User: The target is a STAS/SEC14 domain-containing protein from Sphingomonas: MTLIPIADDPAFAAGIDPATRRLDFALFGHWDLPTVTRFETAIRATVARLPSLGIRPGDQVALFDTTRFTVQSPDVLAALGRIASDPRVTSRRIALVLASALLRMQAKRAMPHLAFFDSRDAALGWLAGNEPPPA

The starting binder is a nanobody: QVQLVESGGGLVQAGDSLRLSCAASGRTSDLVSMGWFRQAPGKERERVASIFWGTDYTDYADSVKGRFTISRDNAKRTLYLQMNTLKPEDTAVYYCAARDDRFGSYWGQGTQVTVSS

Co-folded model of the target and the binder:
Amino acid sequence: MTLIPIADDPAFAAGIDPATRRLDFALFGHWDLPTVTRFETAIRATVARLPSLGIRPGDQVALFDTTRFTVQSPDVLAALGRIASDPRVTSRRIALVLASALLRMQAKRAMPHLAFFDSRDAALGWLAGNEPPPA
Amino acid sequence: QVQLVESGGGLVQAGDSLRLSCAASGRTSDLVSMGWFRQAPGKERERVASIFWGTDYTDYADSVKGRFTISRDNAKRTLYLQMNTLKPEDTAVYYCAARDDRFGSYWGQGTQVTVSS
Repeated sequence: MTLIPIADDPAFAAGIDPATRRLDFALFGHWDLPTVTRFETAIRATVARLPSLGIRPGDQVALFDTTRFTVQSPDVLAALGRIASDPRVTSRRIALVLASALLRMQAKRAMPHLAFFDSRDAALGWLAGNEPPPA
Repeated sequence: QVQLVESGGGLVQAGDSLRLSCAASGRTSDLVSMGWFRQAPGKERERVASIFWGTDYTDYADSVKGRFTISRDNAKRTLYLQMNTLKPEDTAVYYCAARDDRFGSYWGQGTQVTVSS
């Protein structure tokens, strides 16, 4: 039942919970573009691990904990938006957990197709079901 | 609720070895990874090595591969970094870090490693 860690970086962490077929990511601080590049590599590595765990790529859900992620520059948000739309790493459902109204506004402009939550528990509940994302 | 204390830093000559230790205490049962990070003056903190609890997986920065070895002693709740063939560019404050199963982060106070040419 334990999270399998995949990546550990000063700016982010990544892991897999195989019991719920869920990728977990946590993002920290203020990023530059090289950090986004390392993050994309970590996402690809995390997705690449799924077959060894009996999970077909694309069948998984993803949780991004951005509660310790600060306001980002437009360039970083644009780069994150491109990753969020990449079909090679996409998930069946993608939930972002945010603590900042300002970051939520930035994220909604850059990635309007993702589901946004104020708490991890709400996000996990939605990821486990088939209900539409909250407004 | 997790405390990390580093030790083993010091001043050495290029080519020497050092072994860093990090003692973990408190609520350590939820940790999923531990690692070593370093920060040289005027530079950003960078990852040196990580060890993941649920697997035998270790990972290293390219700049230290083949020279540094991360290991752990679960009975003593201690993380080690064996640093061989030290170079002046390895000079930095070395931090032990841990992450729990919700990716909460815990950091030690750091231990200075200085490598003179």

Which site are we looking at?

Reply: It comprises the target's strand residues P5 to D9, F12 to G15 and D24 to A26, loop residues L3, P10, F28 and R68, and helix residue R120. Numbering is sequential along each chain, not an antibody scheme. All structures and binding effects here are computed and would need experiments to confirm them.

The starting nanobody has no reliable modelled placement on the target. It is our first template, meaning the best design so far.

User: What does F52Q do, in the binder's CDR2?

Reply: F52 has no assignable contacts yet. The mutant is inferior by the score and also lacks a dependable placement, so no contact explains the difference. We keep F52.

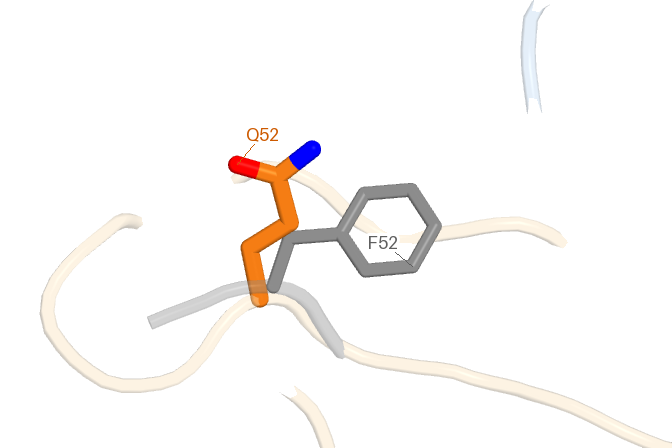
F52Q, old binder overlaid on the new pose, with the old side chain gray, the new one orange and no target residue (blue in other close-ups) near enough to draw. Here and below, any dashes link polar atoms that lie close in one sampled model; the text counts only contacts that most of the models share.

User: And F103W, in CDR3?

Reply: F103 likewise has no known partners. Predicted binding is greatly improved, and this becomes the template. The nanobody now docks, with W103 lying against the target's L3, P5, A13, A14, G15 and A26, hydrogen bonding to D24 and making a backbone hydrogen bond to R68. The larger ring probably covers this nonpolar patch better, and its NH offers a donor that phenylalanine lacks.

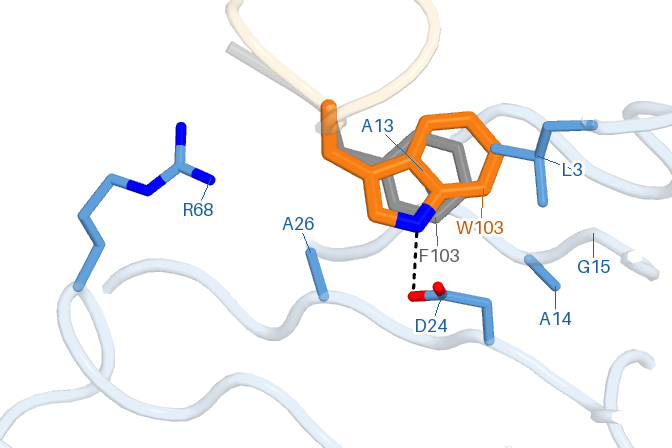
F103W with target residues L3, A13, A14, G15, D24, A26 and R68.

User: How about S33D, in CDR1?

Reply: S33 grazes the target's D8. The mutation is predicted to be severely damaging, so it is dropped. The docking becomes uncertain, plausibly because the new carboxylate repels D8.

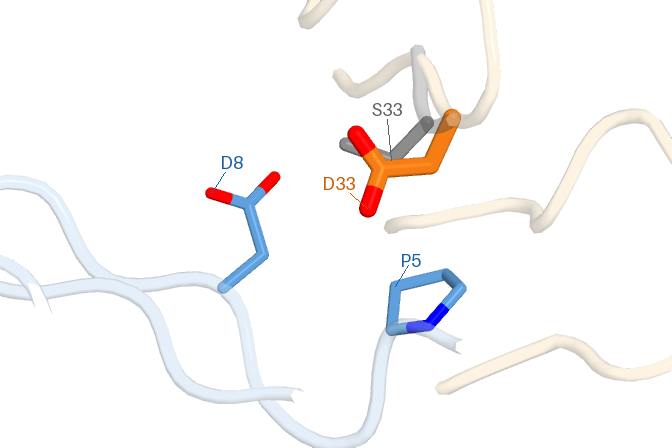
S33D overlaid on the template's pose, with target P5 and D8.

User: What happens with R99L, in CDR3?

Reply: R99 forms a salt bridge with the target's D8, hydrogen bonds to the D9 backbone and rests against D8, A13 and F28. The mutant is predicted to bind far more weakly, with no trustworthy pose. Leucine can supply nonpolar contact but neither polar interaction, which likely explains the loss.

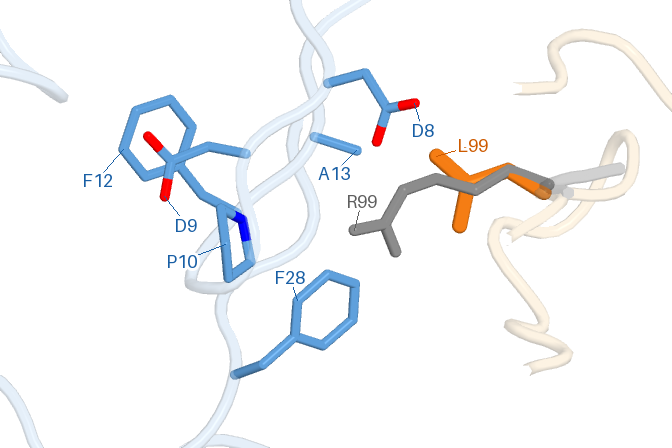
R99L with target D8, D9, P10, F12, A13 and F28.

User: And R99M?

Reply: Starting from the same arginine contacts, this is a much poorer predicted binder. It too fails to settle on the target. Methionine is long and flexible but uncharged, suggesting that reach alone cannot replace arginine. R99 stays.

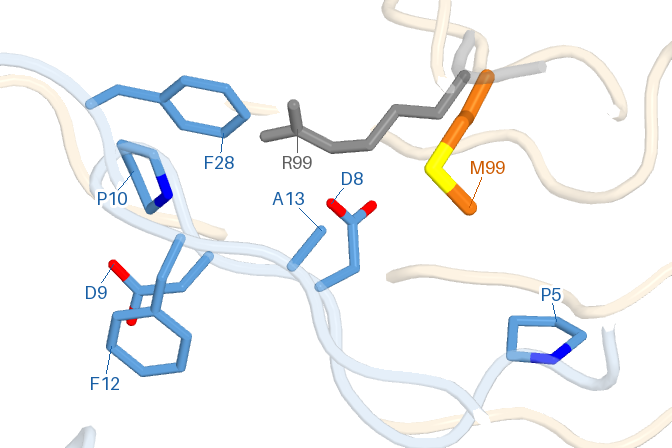
R99M overlaid on the template's pose, with target P5, D8, D9, P10, F12, A13 and F28.

User: What about V32I, in CDR1?

Reply: V32 sits against the target's P5. Predicted binding is sharply reduced, and valine stays. No convincing complex emerges, perhaps because there is little room for the extra carbon.

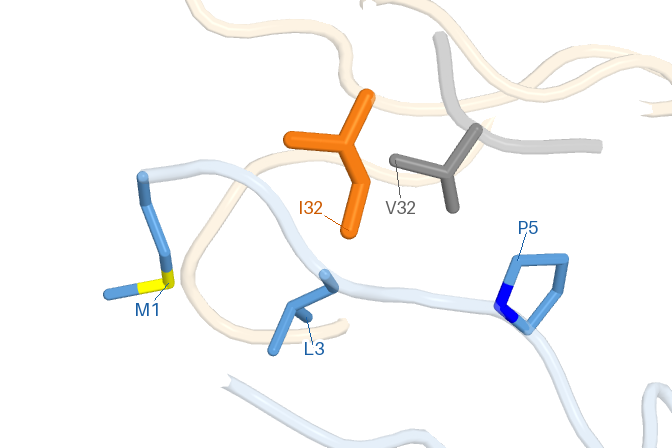
V32I with target M1, L3 and P5.

User: How does W53L fare, in CDR2?

Reply: W53 only brushes the target's M1. The mutant is superior by the score and becomes the template. L53 has no persistent target contact, and the binder's R102 loses a salt bridge to the target's D121. The contacts do not explain the gain, though the large ring appears dispensable.

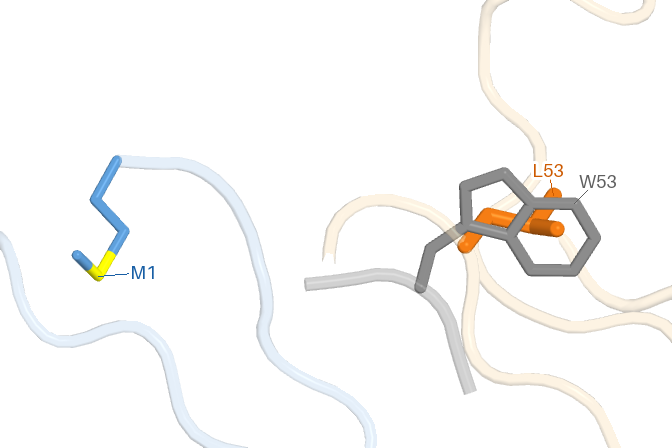
W53L with target M1.

User: What does G104Y do, in CDR3?

Reply: G104 makes marginal contact with the target's R68. The mutant is predicted to bind much more weakly and is set aside. Its placement is unresolved; a bulky ring right beside W103 may crowd the loop.

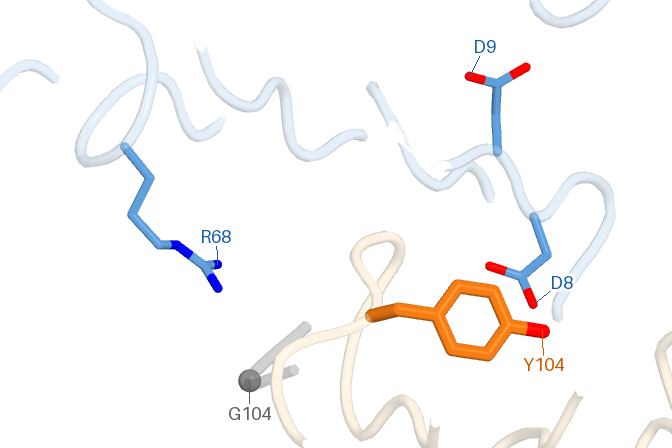
G104Y overlaid on the template's pose, with target D8, D9 and R68.

User: And V32G?

Reply: Valine is still leaning on the target's P5. The mutant is far inferior by the score, so V32 remains. No reliable pose is found. Glycine removes the side chain that meets P5 and may also loosen CDR1.

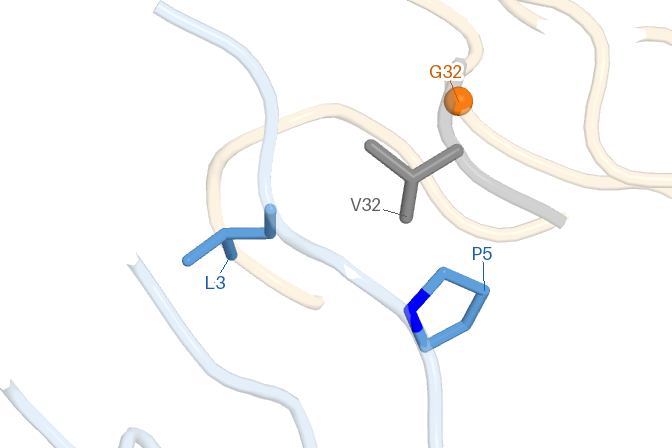
V32G with target L3 and P5.

User: How about F52W?

Reply: In the docked template, F52 lies along the target's P5, I6 and A7. The mutation is predicted to be very damaging, and we keep phenylalanine. The binder loses its defined position, possibly because the wider ring does not fit against this strand.

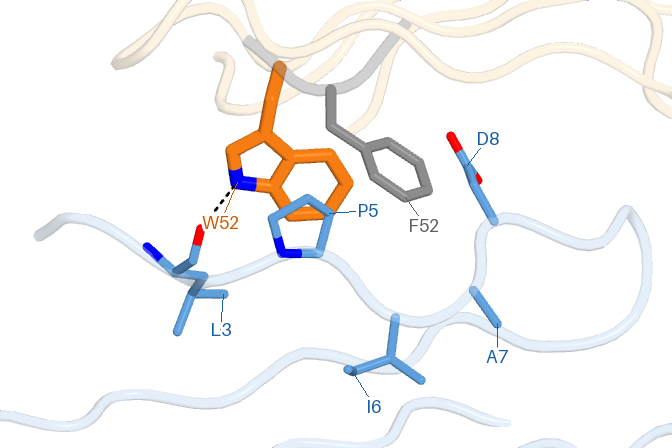
F52W with target L3, P5, I6, A7 and D8.

User: What is predicted for R99N?

Reply: R99 pairs with the target's D8, hydrogen bonds to the D9 backbone and touches A13 and F28. Predicted binding is heavily reduced, so arginine is retained. The docking is again uncertain. Asparagine can donate hydrogen bonds but is short and neutral, so polarity alone seems insufficient.

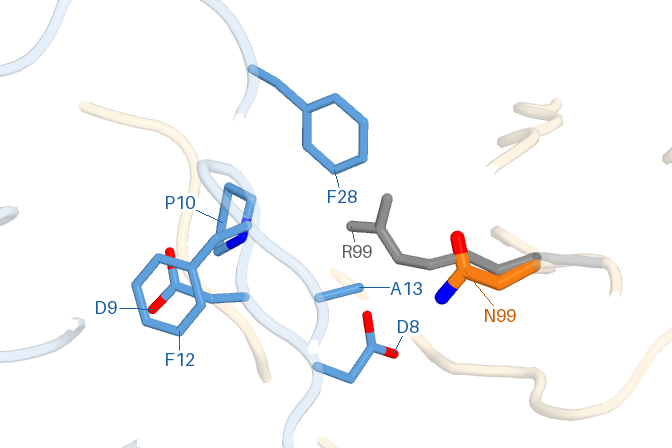
R99N overlaid on the template's pose, with target D8, D9, P10, F12, A13 and F28.

User: And M34L, in CDR1?

Reply: M34 has no lasting contact with the target. The mutation is predicted to be advantageous and joins the template. L34 makes no steady contact either, but the salt bridge from the binder's R102 to the target's D121 returns. This position usually faces the nanobody core, so leucine may act indirectly on the loops.

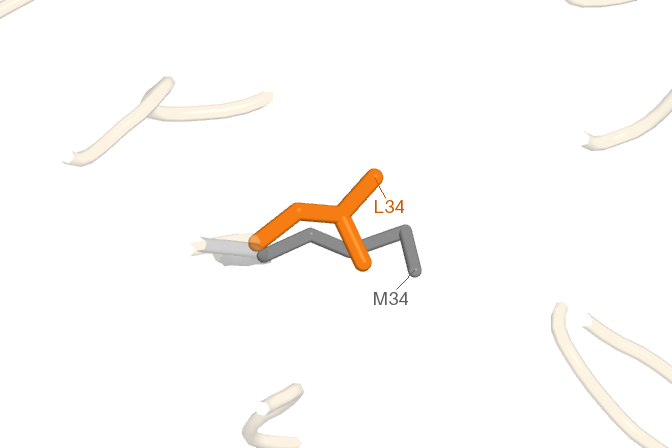
M34L, with no target residue near enough to draw.

User: What about S105N, in CDR3?

Reply: S105 lightly touches the target's F28 and R68. The mutant is a poorer predicted binder, so serine stays. N105 rests on F28, and the binder's R99 gains packing against D8. These added contacts do not account for the decline.

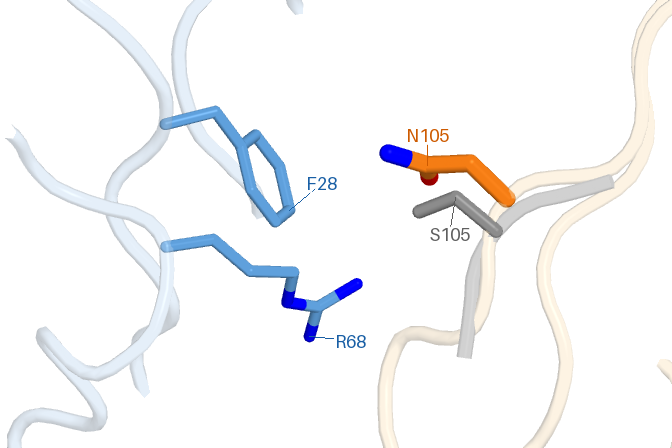
S105N with target F28 and R68.

User: How does S33T+G104T do?

Reply: S33 skims the target's D8, and G104 its R68. The mutant is predicted to bind more tightly, and both mutations enter the template. T33 now nestles against P5 and D8, the binder's S50 gains packing on D8, and T104 still only grazes R68. Threonine's methyl may fill space by P5 without adding charge near D8, but neither mutation is tested alone, so the credit belongs to the pair.

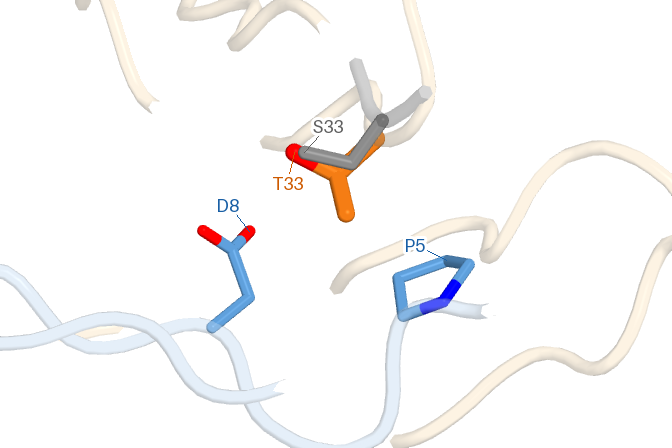
S33T, from the double mutant, with target P5 and D8.

User: And F52L?

Reply: F52 now spans the target's P5, I6, A7 and D8. The mutant is inferior by the score and is not kept. L52 reaches only P5 and I6. The binder gains a hydrogen bond from T33 to D8 and a backbone one from R102 to R68, but loses F37 packing on P10, R47 packing on D8 and the S50 hydrogen bond to D8. Phenylalanine seems to match this strand in both size and shape.

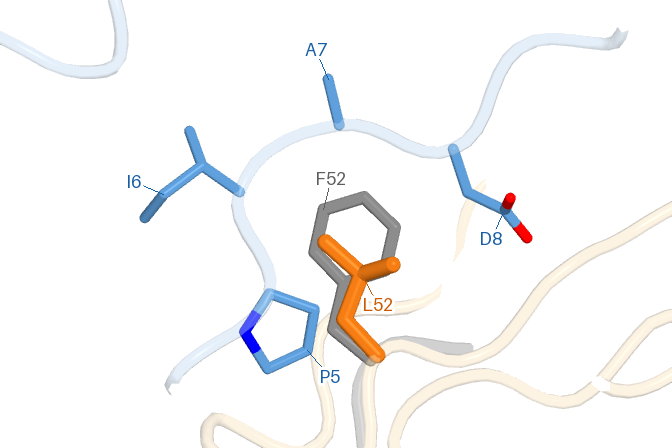
F52L with target P5, I6, A7 and D8.

User: What happens with V32A?

Reply: V32 still rests on the target's P5. Predicted binding is essentially unchanged, and the template keeps valine. A32 preserves the P5 contact, although the binder's R99 loses its packing on A13. A methyl seems enough here, while isoleucine may be too large and glycine too small, though those were tested on earlier templates.

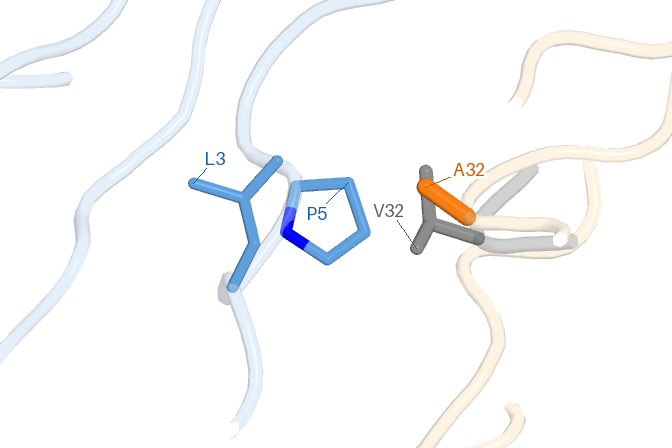
V32A with target L3 and P5.

User: Which design is best overall?

Reply: The one carrying S33T+M34L+W53L+G104T together with F103W. It has a confidently modelled interface and is a far better predicted binder than the start: QVQLVESGGGLVQAGDSLRLSCAASGRTSDLVTLGWFRQAPGKERERVASIFLGTDYTDYADSVKGRFTISRDNAKRTLYLQMNTLKPEDTAVYYCAARDDRWTSYWGQGTQVTVSS

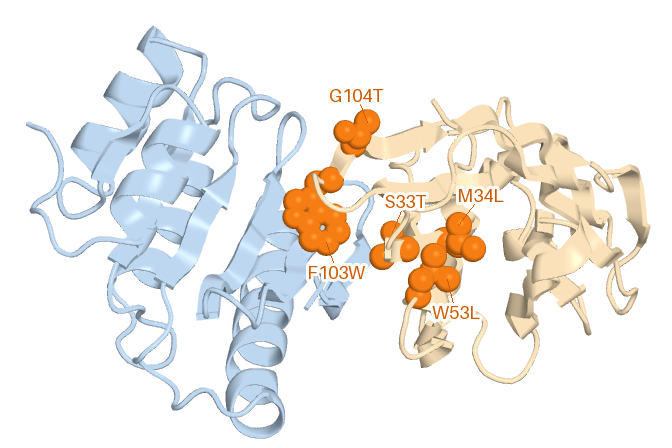
The final complex, with the target pale blue, the binder pale orange and side chains that differ from the start as orange spheres.

User: So what does this target want from a binder?

Reply: The predictions favor tryptophan at binder position 103, covering the target's nonpolar patch around A13 to G15 and hydrogen bonding to D24. They also favor arginine at 99, whose length and charge suit the target's D8 and the D9 backbone. The binder's T33, R47 and S50 gather around D8 too, while its framework residues F37 and R45 meet P10.

Along the target's strand from P5 to D8, the preference is for phenylalanine at binder position 52 and a small nonpolar residue, valine or alanine, at 32. Threonines at 33 and 104 are favored as a pair, and leucines at 34 and 53 help without steady target contact.

The predictions argue against an acidic residue at 33, neutral replacements at 99, extra bulk at 32 or 52, tyrosine at 104, glycine at 32, glutamine or leucine at 52, and asparagine at 105. The binder's R102 also ends up near the target's like-charged R120, a possible repulsion that remains untested.